# Nanobody variants against Immunity protein 51

Target, Immunity protein 51: MSDNSVLGIYTFEGIFEGKAVYEYAHPQEHALHKCMLFLLQEGADALWDSAIIEASKFGFEEVAMDAFSILQTEMLEQKPFVDLHPHIEESLTLGSSLVFYEKP

Starting nanobody, numbered sequentially along its chain: EVQLVESGGGVVQPGGSLRLSCAASGFTISGKFLYWYRQAAGIERELIASIYREGSPYYVDSVKGRFTISRDNSENTMYLQMNSLRAEDTGLYYCATFEVRGRTTDFVWGQGTLVTVSS

Here is the predicted structure of the unmutated complex.
């Protein structure tokens, strides 16, 4: 991993349409989900186009990006990230990972 | 295959010390989340310490200040230094990590090493 690699955190809303490139335990089809995308990237600036493309590989369309931040070491033991270590490990290994939520 | 093997358990008196080792094979420990858990008889397995890359180690309150997690990437081995041991530290100690296979991430455990603290 290069010294300029960081883990970007992108929150968004999108509709899962069932055409994922990646094989994973996906959410309910044709429903709006709030999601968090971890994206391994070069540089600390938001890569909105890359994040939208990556969300589409997880099967999301009509993606509305919300917020961007960089994962910092001190976050790892705080909610929600203390519960997301497997997703973080996955993103560091494969380049990305996705967490989705049911809307209340 | 990803494997973890714990060693260093034994019988010690209260106030004593032990150093546990977790030797990894089939993968490199650098860059991984690494964990120590323990299980006393009749109790669920509990997390006691974790370490990740450049991050500060994490400890649960019951072991903080007494236990130190560390790793030696050149030996591909994680350690748990246990000082000021108490009877309630008795149990089977496991190391653990994640294995990523495609978009599936599983927790991998060692077989455990027994620590008995008794006079």
């Amino acid at each position: 991993m290069s010294d300029n690699s960081v883990l970007g955190i992108y929150t968004f809303e999108g509709i899962f349409e069932g055409k994922a490139v990646y094989e994973y335990a996906h959410p309910q089809e044709h429903a709006l989900h709030k999601c968090m995308l971890f994206l391994l990237q070069e540089g600390a600036d938001a890569l909105w186009d890359s994040a939208i493309i990556e969300a589409s590989k997880f099967g999301f369309e009509e993606v509305a990006m919300d917020a961007f931040s960089i994962l910092q070491t001190e976050m790892l033991e705080q909610k929600p990230f203390v519960d997301l270590h497997p997703h973080i490990e996955e993103s560091l290994t494969l380049g990305s990972s996705l967490v989705f939520y049911e809307k209340p | 295959e990803v494997q973890l093997v714990e060693s260093g358990g034994g019988v010690v008196q209260p106030g004593g010390s032990l150093r546990l080792s977790c030797a990894a094979s089939g993968f490199t420990i650098s860059g991984k989340f690494l964990y120590w858990y323990r299980q006393a008889a009749g109790i669920e397995r509990e997390l006691i310490a974790s370490i990740y890359r450049e991050g500060s180690p994490y400890y649960v309150d019951s072991v903080k200040g007494r236990f130190t997690i560390s790793r030696d990437n050149s030996e591909n081995t994680m350690y748990l230094q246990m000082n000021s041991l108490r009877a309630e530290d008795t149990g089977l100690y496991y190391c653990a990590t994640f294995e990523v296979r495609g978009r599936t991430t599983d927790f991998v455990w060692g077989q455990g090493t027994l620590v008995t603290v008794s006079s």

All structures and effects on binding described here were predicted by computation, and none was measured in a laboratory.

## Binder Arg103 and the aromatic residues of CDR1 and CDR2

The first design changed binder tyrosine 52 to asparagine and arginine 103 to glycine. Tyr52, in CDR2, had rested against target Leu76 and Leu92. Arg103, in CDR3, had lain against target Tyr22, Glu23, Tyr24, Phe58 and Leu94, forming a salt bridge with Glu90 and hydrogen bonds to Ser96, including its backbone. Computed binding went down sharply from that of the starting sequence, which remained the working design. The variant could not be placed reliably on the target. Both edits removed large contacting side chains, so either could have been responsible.

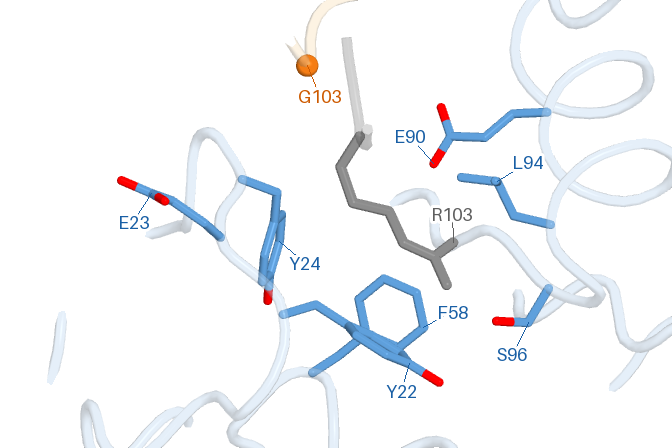
Arginine 103 to glycine is overlaid on the working design's pose near target Tyr24, Glu90 and Ser96, with the old side chain gray, the new residue orange and the target blue. Dashes in these pictures mark polar contacts in a single prediction; only those that persist from model to model count as bonds in the text.

The second design changed phenylalanine 33 to tyrosine in CDR1 and glycine 102 to phenylalanine in CDR3. Phe33 had nestled among target Leu76, His85, Ile88 and Glu89, with a backbone hydrogen bond to Glu89, while Gly102 had only grazed target Leu94. The pair was predicted to be strongly deleterious, and no dependable complex emerged. A hydroxyl may have been unwelcome in the largely nonpolar surroundings of Phe33, or the loop may have needed glycine's flexibility.

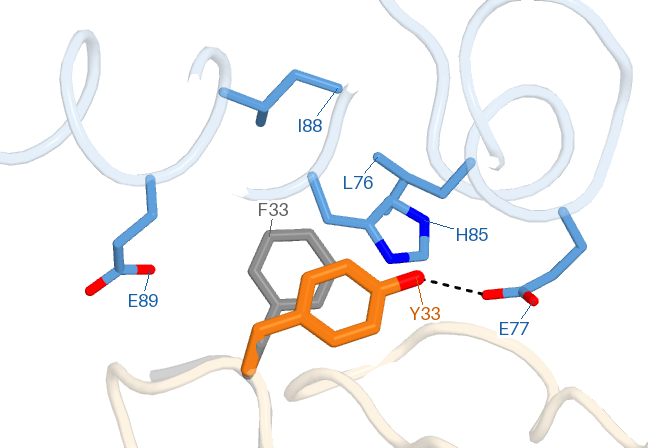
Phenylalanine 33 to tyrosine is shown among target Leu76, Glu77, His85, Ile88 and Glu89.

Next, glycine 31 to arginine was combined with arginine 103 to asparagine. Gly31, in CDR1, had just brushed target Glu89, whereas Arg103 had held the salt bridge to target Glu90. This design was predicted to bind much more weakly, and its position on the target was uncertain. Asparagine is short and neutral and probably could not replace arginine, although the edit at position 31 may have contributed.

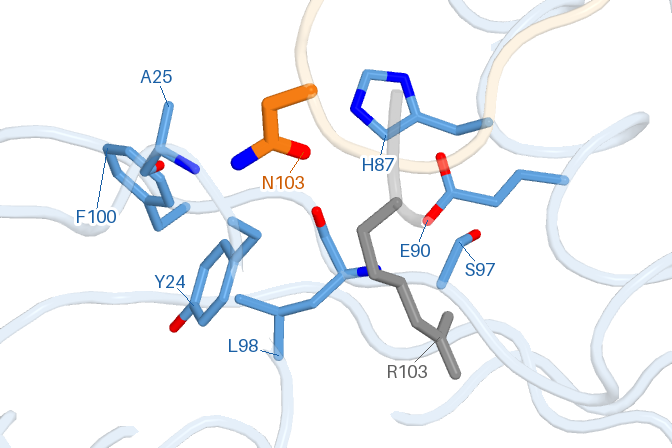
Arginine 103 to asparagine is overlaid on the working design's pose near target Tyr24, His87, Glu90 and Ser97.

The fourth design made a single edit, arginine 103 to phenylalanine, at the residue that had touched target Tyr22, Tyr24 and Phe58. The predicted effect was strongly negative. No trustworthy arrangement was found, but the result suggested that a ring offered to these aromatic neighbours could not make up for arginine's charge, reach and hydrogen bonds.

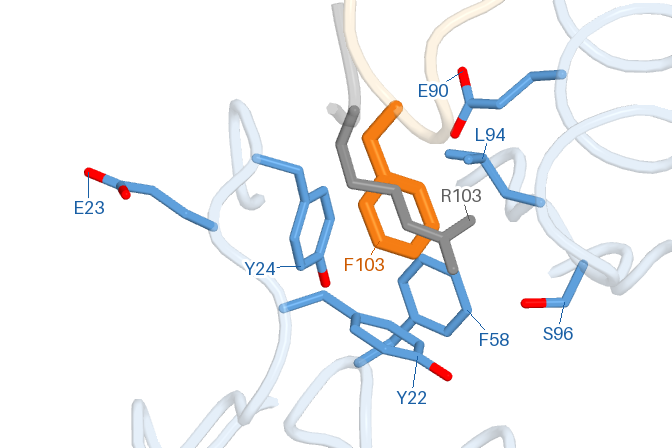
Arginine 103 to phenylalanine is overlaid on the working design's pose beside target Tyr22, Tyr24, Phe58 and Glu90.

## Around the target's helical stretch from His85 to Leu94

The fifth design changed phenylalanine 98 to valine and threonine 105 to isoleucine, both in CDR3. Phe98 had covered target His85, Pro86 and Glu89, and Thr105 had touched target Pro86 and hydrogen bonded to Glu90. Together the edits were expected to reduce affinity greatly. The new contacts could not be established. Valine offers less surface than a ring and isoleucine lacks a hydroxyl, and either loss might have mattered.

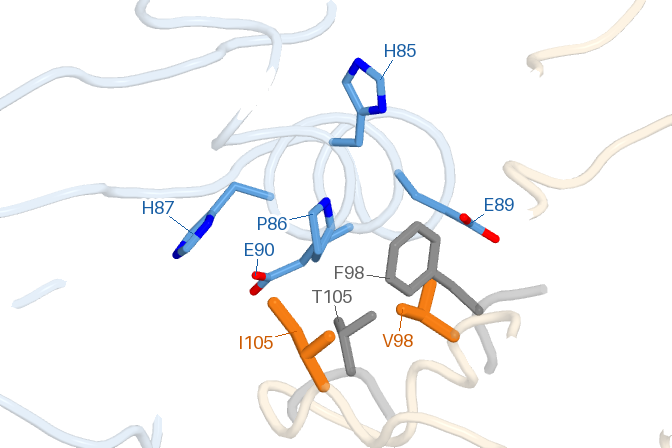
Phenylalanine 98 to valine and threonine 105 to isoleucine are shown with target His85, Pro86, His87, Glu89 and Glu90.

The sixth design paired phenylalanine 33 to tyrosine with glycine 102 to methionine. Phe33 had contacted the target patch around Leu76 and Ile88, and Gly102 had lain at the edge of target Leu94. Computed binding fell steeply, leaving no credible model of the complex. Both designs containing Tyr33 had now fared very poorly, which cast suspicion on the hydroxyl, but both had also lost Gly102.

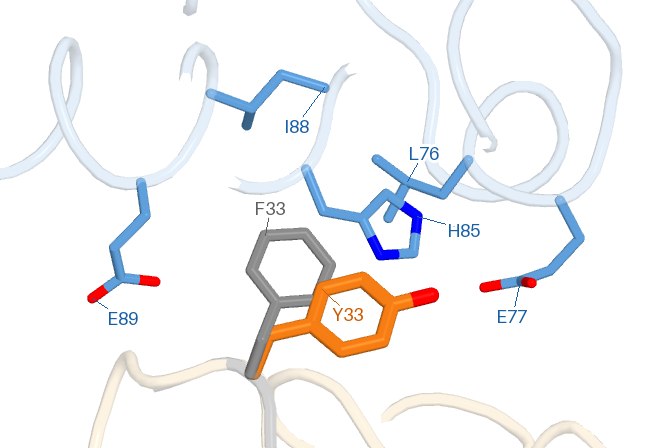
Phenylalanine 33 to tyrosine is overlaid on the working design's pose near target Leu76, His85, Ile88 and Glu89.

The seventh design changed only glycine 102 to tyrosine, replacing a residue whose sole contact had been that light touch on target Leu94. The edit was predicted to be deleterious, though less severely than the paired edits, and the binding geometry was unresolved. So slight a contact did not explain the loss. Glycine may instead have allowed a loop shape that positioned its neighbour, Arg103.

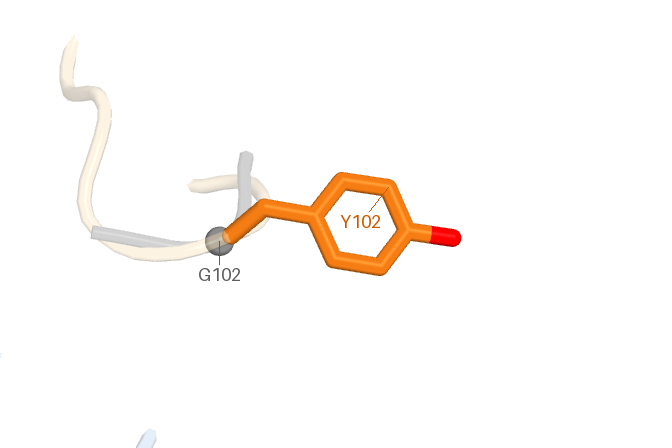
Glycine 102 to tyrosine is shown with no target residue close enough to be drawn.

In the eighth design, arginine 103 to histidine replaced the binder's partner for target Glu90 and Ser96. The variant was predicted to bind more weakly and had no well-defined placement. The drop was smaller than with phenylalanine, perhaps because histidine can form hydrogen bonds, but it is shorter than arginine and mostly uncharged at neutral pH.

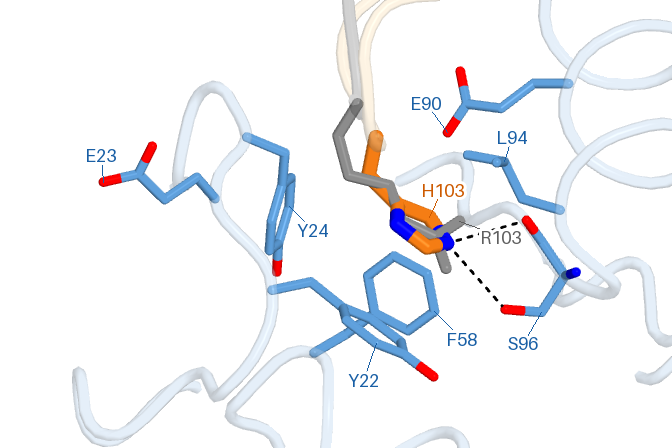
Arginine 103 to histidine is shown with target Tyr22, Tyr24, Phe58, Glu90 and Ser96.

The ninth design changed phenylalanine 98 to tryptophan, where the old ring had lain over target His85, Pro86 and Glu89. Computed binding went up, and this became the working design. Trp98 touched the same target residues, so its broader ring probably covered that surface more fully. This reading also fitted the poor showing of the design containing Val98.

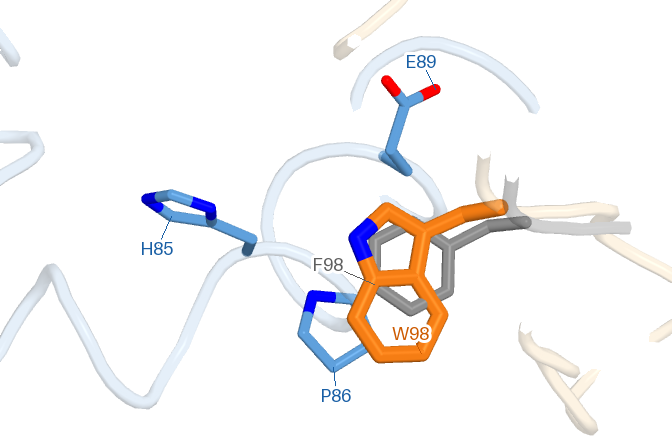
Phenylalanine 98 to tryptophan is shown against target His85, Pro86 and Glu89.

## The flanks of the binding loops

The tenth design changed isoleucine 29 to valine in CDR1 and phenylalanine 107 to lysine in CDR3. Neither old residue had made lasting contact with the target. The pair was expected to enhance affinity, and both edits joined Trp98 in the working design. Val29 and Lys107 also lacked steady contacts, so the interface did not explain the gain, and neither edit could be credited alone.

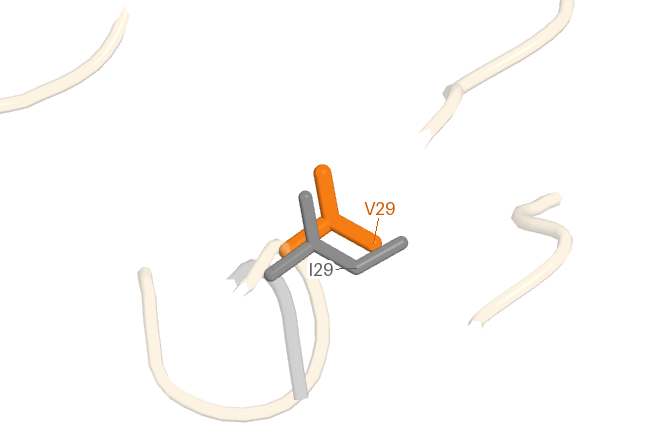
Isoleucine 29 to valine is shown with no target residue near enough to appear.

The eleventh design changed proline 57 to threonine, at a CDR2 position that had no persistent contact with the target. It was predicted to bind much more tightly and became the working design. Thr57 made no steady contact either, but the interface shifted. Binder Tyr52 left target Leu92, met His85 and gained a hydrogen bond to Glu77, while binder Phe33 reached Leu92. Binder Lys32 lost its salt bridge to target Glu89, and binder Arg53 lost its contact with target Met1. Proline restricts the backbone, so its removal may have let CDR2 and its neighbours settle more favorably.

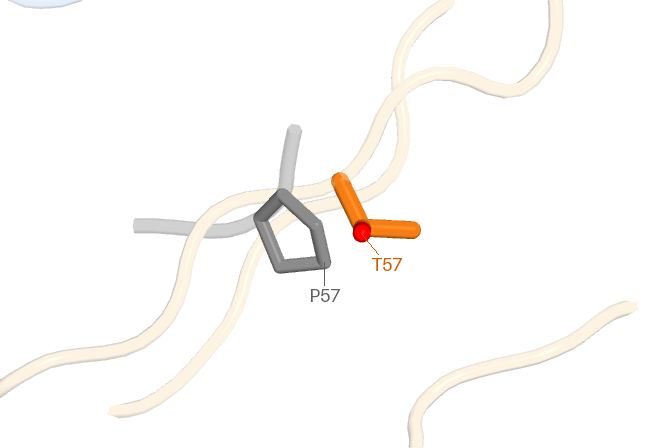
Proline 57 to threonine is shown with no target residue within drawing range.

The twelfth design changed threonine 105 to leucine. In the working design, this CDR3 residue had touched only target Pro86. The predicted effect was strongly negative, so Thr105 stayed. Leu105 reached target Pro86, His87 and Glu90, but elsewhere binder Arg53 lost a salt bridge to target Glu89, Trp98 lost contact with that same glutamate, and Val100 parted from target Thr93. The bulkier side chain seemed to gain local contacts by pushing other parts of the binder out of place.

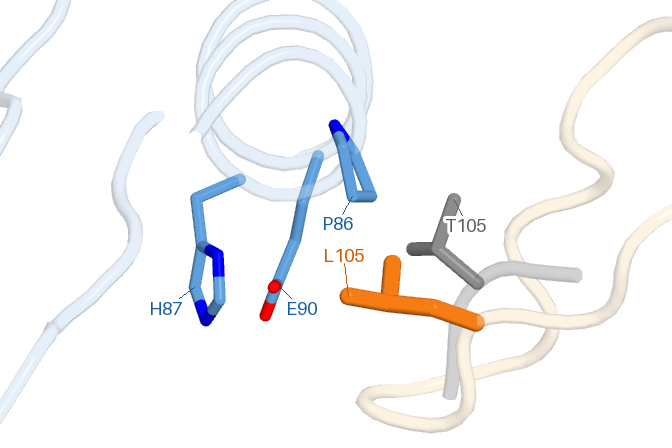
Threonine 105 to leucine is shown beside target Pro86, His87 and Glu90.

## Contact residues across the three loops

The thirteenth design changed phenylalanine 33 to serine. By then Phe33 had been in contact with target Leu76, His85, Ile88, Glu89 and Leu92. The edit was expected to reduce affinity severely and was not kept. No reliable complex was obtained, but a small polar residue would probably have left this hydrophobic patch unfilled.

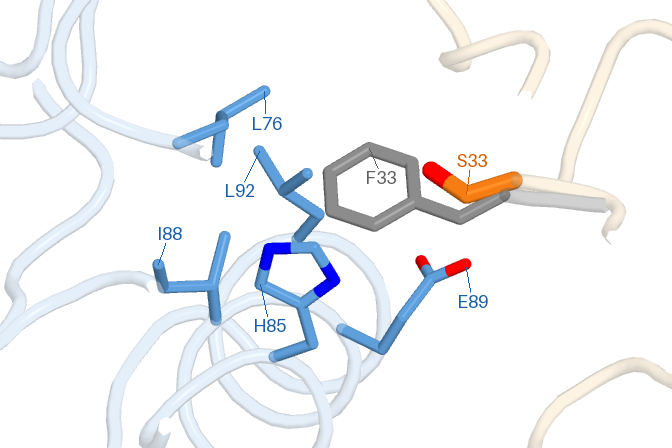
Phenylalanine 33 to serine is overlaid on the working design's pose among target Leu76, His85, Ile88, Glu89 and Leu92.

The fourteenth design changed binder glycine 31 to aspartate and tyrosine 58 to phenylalanine. Gly31 had skimmed target Glu89, and Tyr58, in CDR2, had leaned on target Glu77. The combination was predicted to be beneficial, and both edits entered the working design. Asp31 still only skimmed Glu89, and binder Phe58 kept the contact with Glu77. The hydroxyl appeared dispensable, but these unchanged contacts revealed neither the reason for the gain nor which edit supplied it.

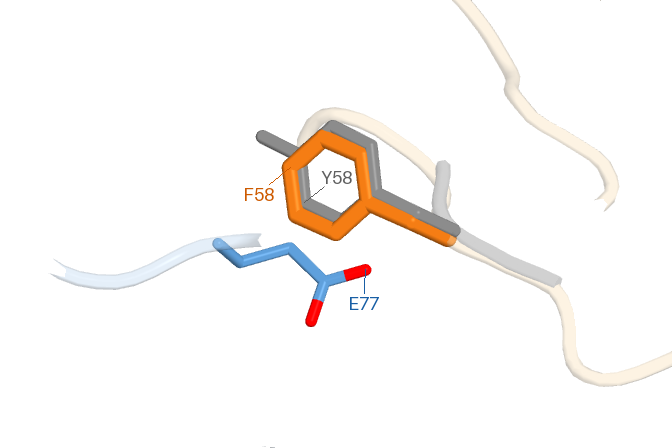
Binder tyrosine 58 to phenylalanine is shown against target Glu77.

The fifteenth design changed glutamate 54 to glutamine in CDR2. Glu54 had rested against target Thr73 and formed a hydrogen bond with it. The edit was predicted to be about neutral, and the working design retained Glu54. Gln54 preserved the hydrogen bond without the packing, suggesting that a negative charge was not essential there.

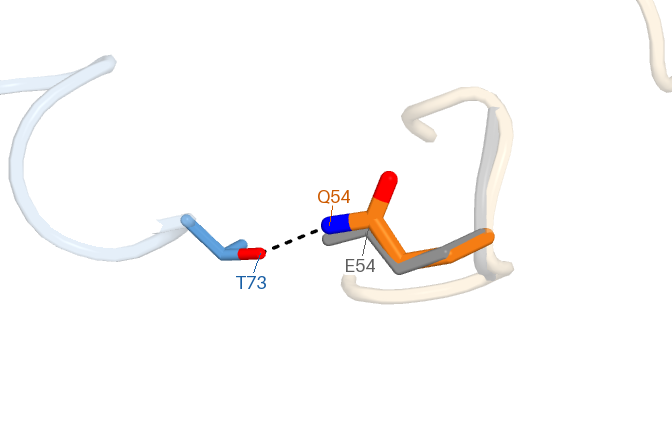
Glutamate 54 to glutamine is shown next to target Thr73.

The sixteenth design changed arginine 103 to glycine alone. Arg103 had still lain against target Tyr22, Glu23, Tyr24, Phe58 and Leu94, bonding to Glu90 and the Ser96 backbone. Computed binding went down by a large margin, and the edit was dropped. Gly103 made only a faint contact with target Glu23. The gains elsewhere apparently could not compensate for losing arginine's packing and polar bonds.

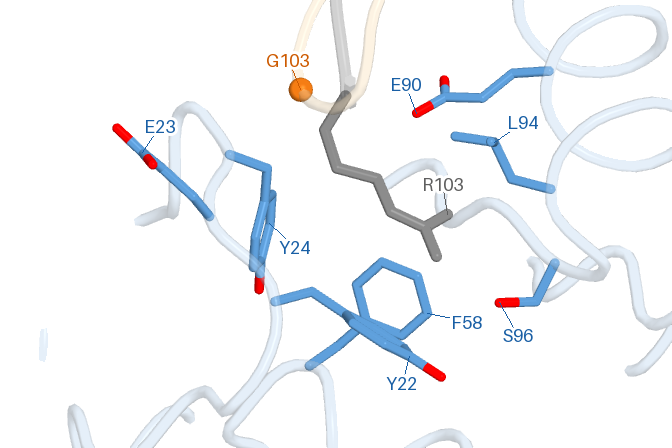
Arginine 103 to glycine is shown with target Tyr22, Glu23, Tyr24, Phe58, Glu90, Leu94 and Ser96.

## The interface as a whole

The fourteenth design was the best overall and was predicted to bind much more tightly than the starting nanobody. It differed from the start by carrying Val29, Asp31, Thr57, Phe58, Trp98 and Lys107.

Its sequence was: EVQLVESGGGVVQPGGSLRLSCAASGFTVSDKFLYWYRQAAGIERELIASIYREGSTFYVDSVKGRFTISRDNSENTMYLQMNSLRAEDTGLYYCATWEVRGRTTDKVWGQGTLVTVSS

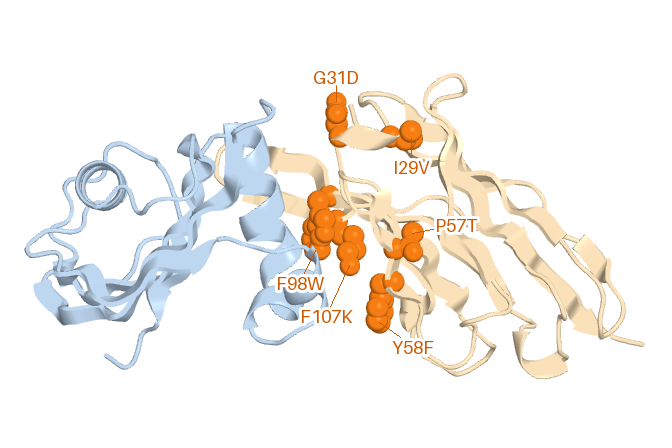
The whole final complex is shown with the target pale blue, the binder pale orange and the side chains that differ from the start as orange spheres.

The predictions favored a binder that laid aromatic rings on the target's helical surface and held a long, positively charged side chain beside target Glu90. That side chain was Arg103, for which no tested replacement sufficed. The favored rings were Phe33, on the patch formed by target Leu76, Ile88 and Leu92, and the broad Trp98, over target His85, Pro86 and Glu89. Binder Tyr52 and Phe58 extended the aromatic contact toward target Glu77.

In the modelled complex, binder Arg53 paired with target Glu89 and hydrogen bonded to Thr93, and binder Val100 lay against target Glu89, Glu90, Thr93 and Leu94, though neither position was varied. Binder position 54 accepted either glutamate or glutamine as a hydrogen-bond partner for target Thr73. Away from direct contact, the predictions strongly favored threonine over proline at position 57. They argued against replacing Arg103, putting serine or possibly tyrosine at position 33, adding a bulky side chain at Gly102, or exchanging Thr105 for a larger hydrophobic residue.